The starting design is a nanobody (VHH) directed at the bacterial UPF0235 protein D0433_08540. All structures and effects on binding described here come from computation, not from experiment.

Target sequence: MSGKYIAVYVHPRARQRRIALRGENRYEVWVPEAPADGAANKAVQRLLAEALTVAPSRLALIRGHTSRKKVFQLMSA

Starting nanobody: QVQLQESGGGLVQPGGSLRLSCSASGSIASINRLGWYRQALGKQRELVANILKSGIEIYIDSVKGRFTISRDNAKNMVYLQMNSLKPEDTAVYFCNAAKMLPGPWGGTNNYWGQGTQVTVSS

This is the structural model for those sequences.
């Protein structure tokens, strides 16, 4: 079983929820939530999970908790 | 189980348009992600476009602004409108449906059509 790392560049306080694939395991994500108190991080996790068609619990934020440049790990079942 | 069948492929000149259709054997309303992928000769299959259950659309950069994915849940159809076609768009195009299994560690079932050839040539 292998974990996959997914790089995400995040635009908080966006007008619309949007996600774009920028390369292999690289996404750009727009969420309306503010960056404070982890709200944006949670919204990004949920949107990324929807795009990947996996349960959100399979995505762990491993880098960039306070940065627009984030890395998630997709956990194997 | 979901069976998918593509249609609408063909030969077209650069700058032309095609509309691909994908007929599903069952309801697509519960499907988490619908999509179009393509495989050019000698290359790996690549994403072209997804449409999520939420309505969010995802495109690769090379087709953004030229291609539009859509769905009609009442007819169980998925579409790909392809405009401003380029020779680089030549490929077999596959319809895909991805359905999450229940549970937080449940897997994802992927269903694929047989593919339809799109050829963009002078």
């Amino acid at each position: 079983m292998s974990g996959k790392y997914i790089a995400v560049y995040v635009h908080p306080r966006a007008r619309q929820r949007r996600i774009a694939l920028r390369g292999e395991n690289r996404y750009e994500v727009w969420v309306p939530e503010a960056p404070a108190d982890g709200a944006a991080n949670k919204a990004v996790q949920r949107l990324l999970a929807e795009a990947l068609t996996v349960a959100p619990s399979r995505l762990a934020l491993i880098r960039g908790h306070t940065s627009r440049k984030k890395v998630f790990q997709l956990m194997s079942a | 189980q979901v069976q998918l069948q593509e249609s609408g492929g063909g030969l077209v000149q650069p700058g032309g348009s095609l509309r691909l259709s994908c007929s599903a054997s069952g309801s697509i309303a519960s499907i988490n992600r619908l999509g179009w992928y393509r495989q050019a000769l000698g290359k790996q299959r690549e994403l072209v476009a997804n449409i999520l259950k939420s309505g969010i659309e995802i495109y690769i950069d090379s087709v953004k602004g030229r291609f539009t994915i859509s769905r009609d849940n009442a007819k169980n159809m998925v579409y790909l409108q392809m405009n401003s076609l380029k020779p680089e768009d030549t490929a077999v195009y596959f319809c895909n449906a991805a359905k999450m299994l229940p549970g937080p560690w449940g897997g994802t079932n992927n269903y694929w059509g047989q593919g339809t050839q799109v050829t963009v040539s002078s």

Residues are numbered sequentially along each chain, not by an antibody scheme. The nanobody sits over the end of a target helix and the loop that follows it. From CDR1, R33 hydrogen-bonds to target T53 and to the backbone of target A51 and L52, while N32 rests against T53. From CDR2, L52 lies on target E50 and A51, S54 hydrogen-bonds to E50, and I58 spans target I19 and A51.

CDR3 sets A98 and T108 against target T53, M100 along target T53 to A55, and W105 on target R58 and A77. In the framework, D61 forms a salt bridge with target R22, and K64 lies near the like-charged target R18.

## Design 1: CDR2 and CDR3

L52E + Y59W + G103S is predicted to weaken binding greatly. No reliable pose emerges. Of the three original residues, only binder L52 makes substantial contact, and a carboxylate there would plausibly be repelled by target E50, though the mutations are not separated. The starting design remains the current lead.

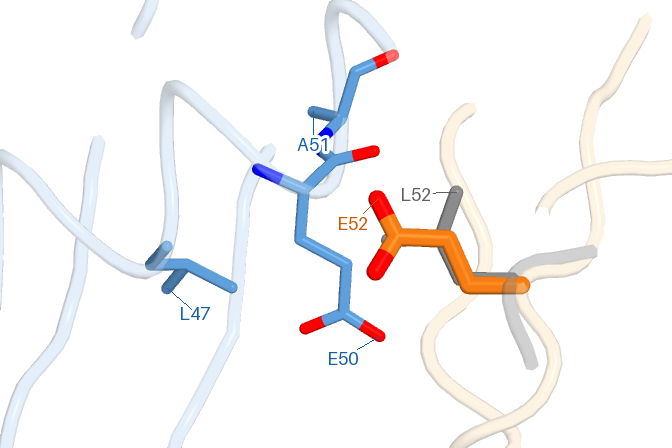
L52E laid onto the earlier pose near target L47, E50 and A51, with the old side chain gray, the new one orange and target residues blue. These views use one predicted model apiece and draw its polar contacts as dashes; the text counts only contacts that most of the models share.

## Design 2: position 58

I58P is predicted to be strongly deleterious. Isoleucine covers the hydrophobic target residues I19 and A51, whereas proline only grazes I19 and may also distort the binder's backbone. New contacts from binder K53 to target E50 and binder I56 to target R17 evidently do not compensate.

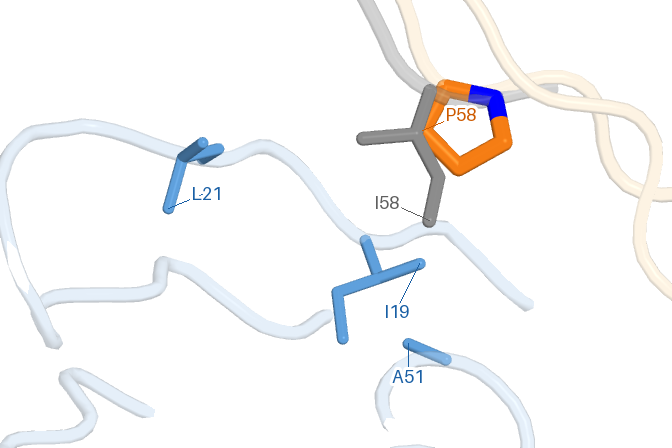
I58P beside target I19, L21 and A51.

## Design 3: position 100

M100R is predicted to be neutral and is not kept. Arginine lies along target T53, V54 and A55 just as methionine does, suggesting that its long aliphatic stem can serve the same purpose.

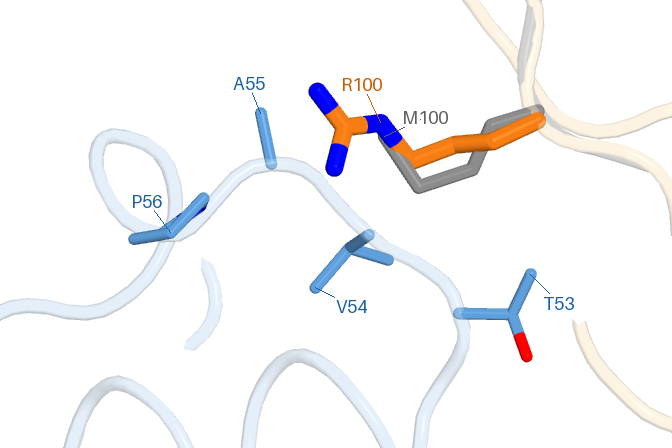
M100R beside target T53 to P56.

## Design 4: positions 99 and 108

K99R + T108A is predicted to strengthen binding and becomes the current lead. Binder residue 99 has no persistent contact in either form. A108 gives up threonine's hydrogen bond to the backbone of target T53 but still rests on that residue, and binder G106 gains a main-chain hydrogen bond with target A55. The smaller side chain may let CDR3 settle closer, although neither mutation is tested alone.

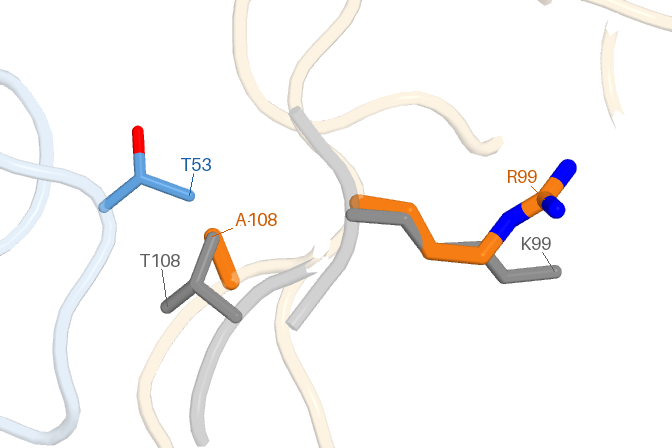
T108A and K99R with target T53.

## Design 5: position 52

For L52T, the prediction is much weaker binding. Threonine hydrogen-bonds to target E50 but no longer covers A51. Binder R33, A98 and G106 also lose contacts with target A51, T53 and A55, respectively, while binder I56 moves against the helix. Leucine's nonpolar bulk appears to seat the wider interface.

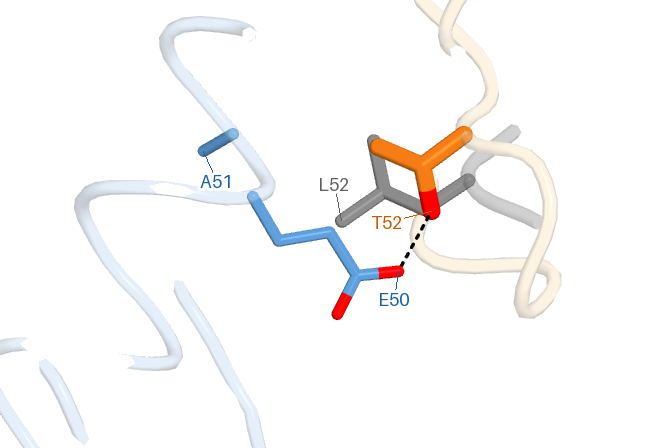
L52T beside target E50 and A51.

## Design 6: positions 52 and 104

L52R + P104F is predicted to be highly deleterious. The complex cannot be modelled with confidence. In the current lead, binder L52 covers target E50 and A51, and the backbone of binder P104 bonds to target S57. Arginine might seem a partner for E50, but either larger side chain could be hard to accommodate.

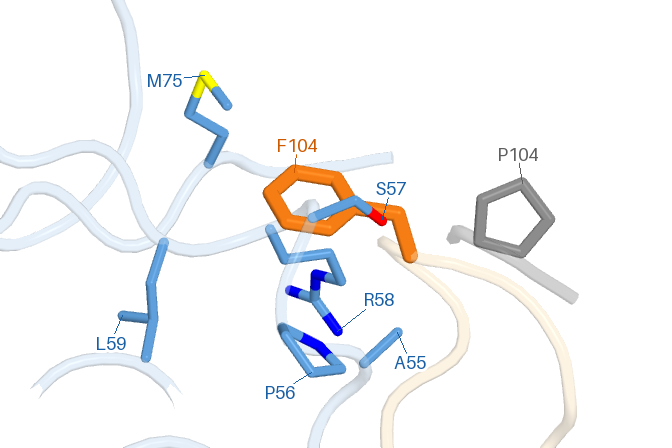
P104F laid onto the earlier pose near target A55 to L59 and M75.

## Design 7: all three CDRs

With R33S + I58E + P104A, predicted binding weakens sharply. There is no dependable pose to inspect. Serine is probably too short to reproduce the hydrogen bonds of binder R33 at the helix end, and glutamate would bring a charge against hydrophobic target I19. Each mutation's share is unknown.

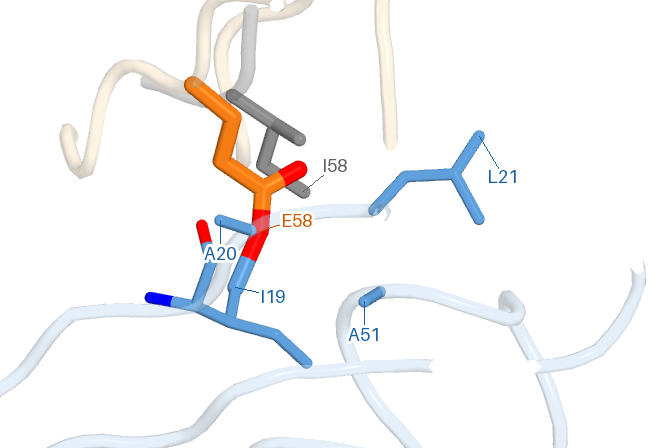
I58E with target I19, A20, L21 and A51.

## Design 8: position 59

Y59I is predicted to be beneficial and is carried forward. Neither tyrosine nor isoleucine here holds a lasting contact with the target. Binder W105 gains packing against target M75, but the contacts do not explain how this relates to the mutation.

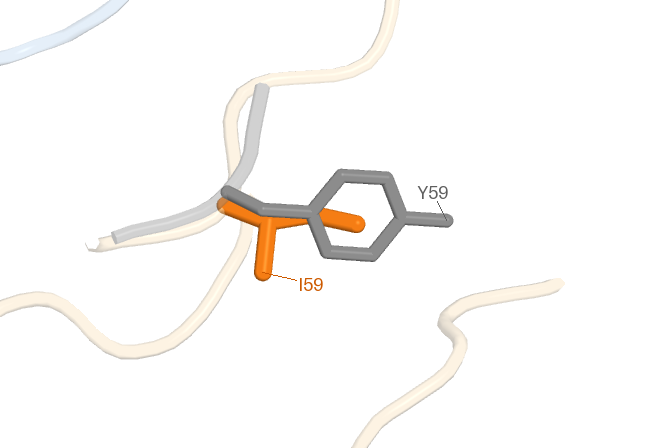
Y59I, with no target residue near enough to be drawn.

## Design 9: position 100

M100H is predicted to weaken binding substantially. Histidine keeps methionine's contacts with target T53, V54 and A55 and even adds hydrogen bonds to the backbone of the latter two, so the contacts alone do not account for the result. A rigid polar ring may fit this loop less well than a flexible chain.

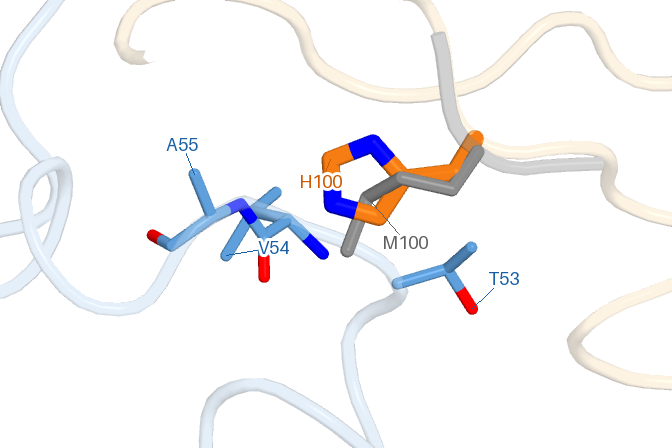
M100H beside target T53, V54 and A55.

## Design 10: position 107

G107Q leaves predicted binding essentially unchanged and is not adopted. Glycine skims target T53, V54 and R58, while glutamine merely brushes target A77. Binder W105 loses target M75 at no evident cost, suggesting that this contact is minor.

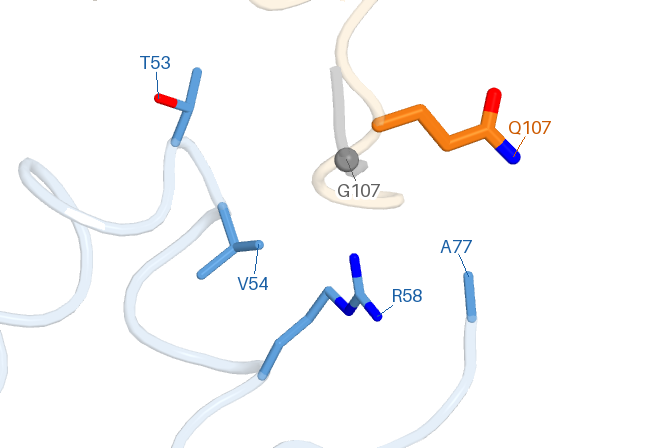
G107Q with target T53, V54, R58 and A77.

## Design 11: positions 106 to 108

G106S + G107K + A108Y is predicted to be severely deleterious. Binder S106 contacts target V54, A55 and R58, K107 finds no stable partner, and Y108 stays on target T53. However, the hydrogen bonds from binder R33 to target L52 and binder P104 to target S57 disappear. Enlarging three small neighbours together may displace the loop.

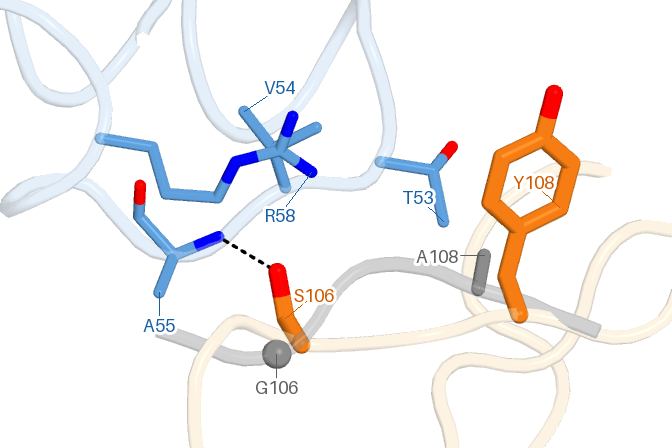
G106S and A108Y near target T53, V54, A55 and R58.

## Design 12: position 104

The predicted effect of P104S is neutral, and the current lead stands. The backbone hydrogen bond to target S57 gives way to glancing contact with target A55 and R58. Neither that bond nor the proline ring seems essential.

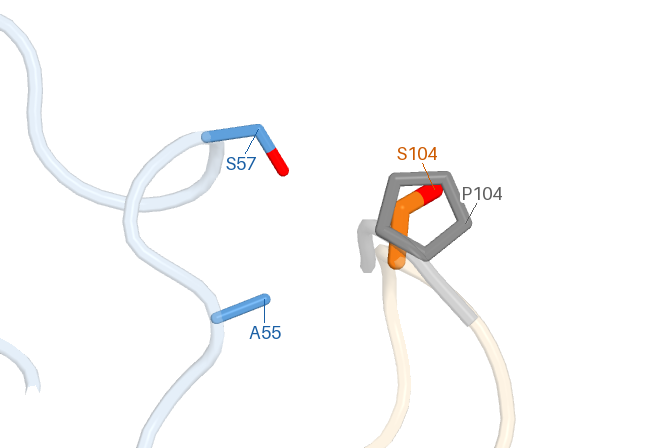
P104S near target A55 and S57.

## Design 13: positions 103 and 106

G103A + G106Q is predicted to be neutral and is set aside. Neither new residue engages the target, and the main-chain bond from binder 106 to target A55 is lost. Binder P104 also releases target S57, and W105 releases target R58 and M75. That so much can go suggests that the tip of CDR3 contributes modestly.

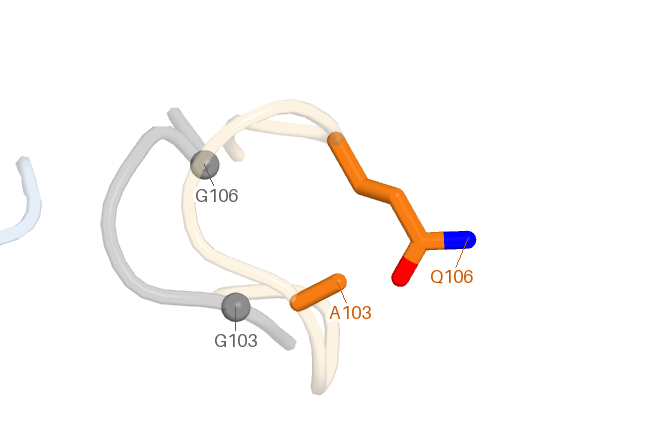
G106Q and G103A, with no target residue close enough to show.

## Design 14: positions 52 and 105

L52K + W105T is predicted to weaken binding drastically. No trustworthy pose is found. The pair removes both the leucine on target E50 and A51 and the indole on target R58, M75 and A77. Design 5 suggests that losing leucine could suffice, so the value of W105 remains unresolved.

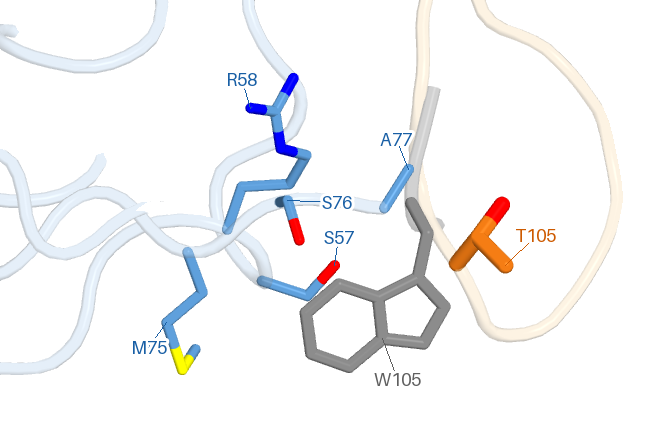
W105T with target S57, R58 and M75 to A77.

## Design 15: positions 100, 104 and 109

M100R + P104R + N109E is predicted to strengthen binding, and all three mutations enter the current lead. Binder R100 preserves the packing along target T53 to A55, R104 retains the backbone bond to target S57, and residue 109 still has no regular target partner. The visible gain is a main-chain hydrogen bond between binder A108 and target T53. Since M100R alone is neutral in the starting design, the benefit may come from the other mutations or the combination, perhaps through loop shape.

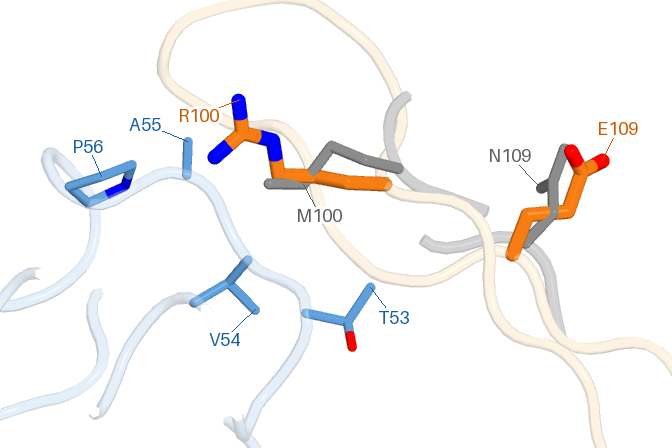
M100R and N109E with target T53 to P56.

## Design 16: positions 52, 107 and 108

A large deleterious effect is predicted for L52G + G107D + A108T. Glycine abandons the packing on target E50 and A51, and binder D107 makes no sustained contact. Binder R33 loses its bonds to target A51 and T53, and binder S54 its backbone bond to E50. T108 still bonds to target T53, though no longer main chain to main chain. The missing leucine is a likely contributor.

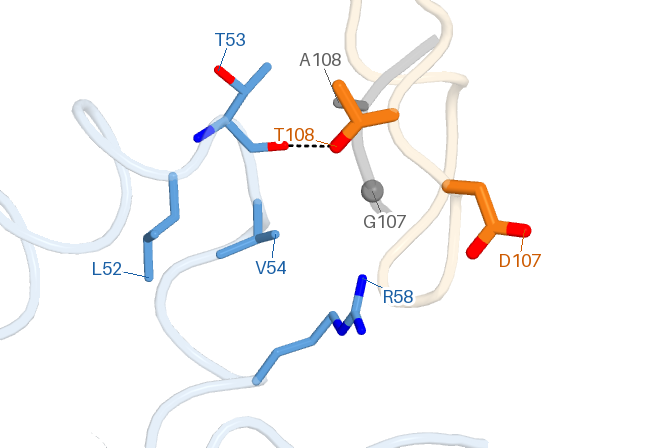
A108T and G107D near target L52, T53, V54 and R58.

## Design 17: position 100

R100Y is predicted to weaken binding greatly. Tyrosine packs only against target A55, leaving T53 and V54. The backbone bonds from binder R104 and A108 are lost, although binder G106 gains one to target R58. As with histidine, a ring seems less suited to this stretch than a long, flexible chain.

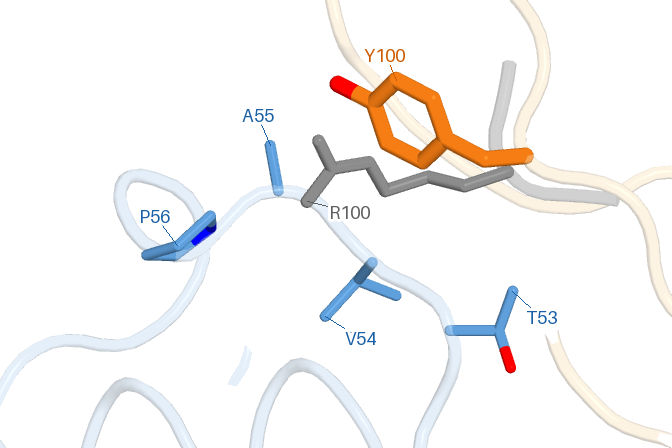
R100Y beside target T53 to P56.

## Design 18: positions 56, 57 and 108

I56N + E57N + A108I is predicted to be strongly deleterious. Binder residue 56 trades its packing on target R17 for faint contacts, while residue 57 stays marginal. I108 still touches target T53, but the main-chain bonds from binder 106 and 108 vanish, as does the packing of binder A98. Lost hydrophobic contact and crowding at 108 could both contribute.

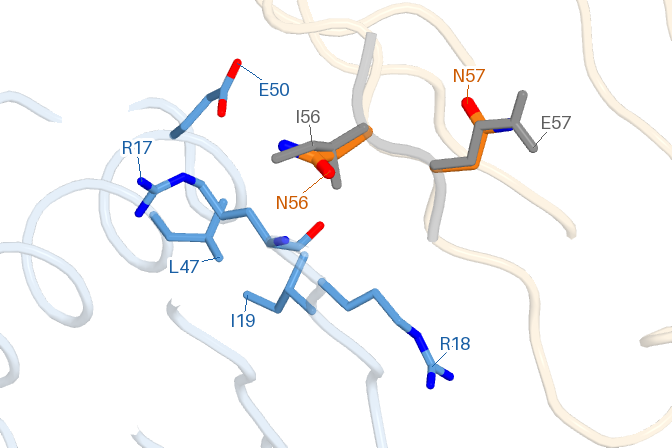
I56N and E57N near target R17, R18, I19, L47 and E50.

## Design 19: positions 100, 107 and 108

R100Q + G107V + A108T is predicted to weaken binding, so the current lead is retained. The shorter glutamine covers target T53 and V54 but not A55, and binder V107 does not engage. T108 exchanges alanine's main-chain bond to target T53 for a side-chain one, and binder G106 loses its bond to A55. Reduced reach and a shifted loop are both plausible causes.

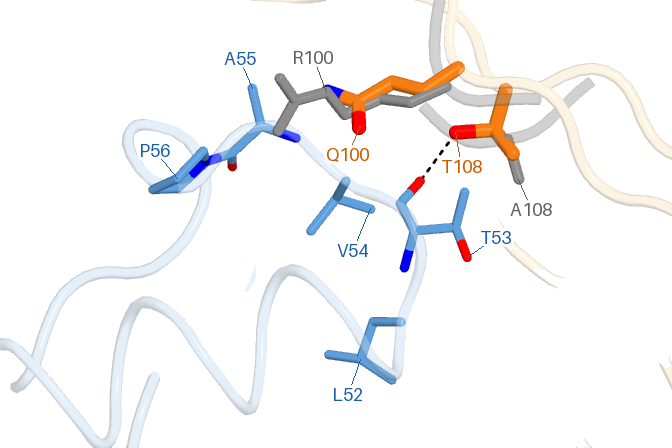
R100Q and A108T near target L52 to P56.

## The resulting nanobody

Design 15 is the best overall and is predicted to bind far better than the start. It carries Y59I + K99R + M100R + P104R + T108A + N109E.

Final sequence: QVQLQESGGGLVQPGGSLRLSCSASGSIASINRLGWYRQALGKQRELVANILKSGIEIIIDSVKGRFTISRDNAKNMVYLQMNSLKPEDTAVYFCNAARRLPGRWGGAENYWGQGTQVTVSS

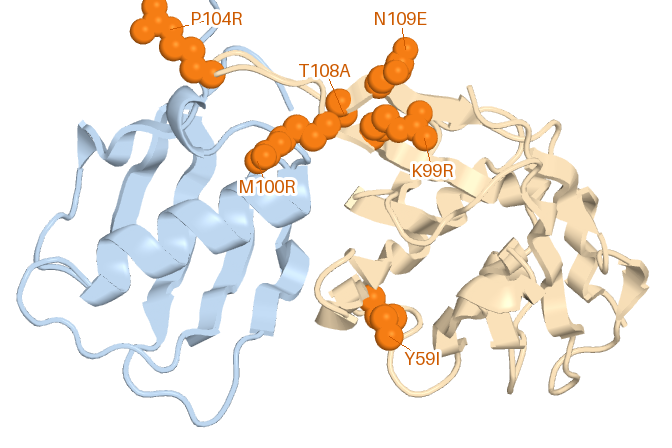
The final complex, with the target pale blue, the binder pale orange and side chains that differ from the start as orange spheres.

The predictions favor a binder that grips target E50 to A55 with nonpolar packing and hydrogen bonds to the backbone. The clearest preferences are leucine at binder 52, over target E50 and A51; isoleucine rather than proline at 58, against target I19; and a long, flexible methionine or arginine at 100. Binder R33 and S54 supply hydrogen bonds around the helix end, and a small alanine at 108 accompanies main-chain pairing with target T53, though none of these is tested alone. Isoleucine is favored at 59 without direct contact, while binder positions 103, 104, 106 and 107 tolerate some substitution.

The predictions disfavor polar, charged or absent side chains at binder 52, rings at 100, and combinations that enlarge 108. On this surface, an added hydrogen bond does not appear to make up for a poorer fit.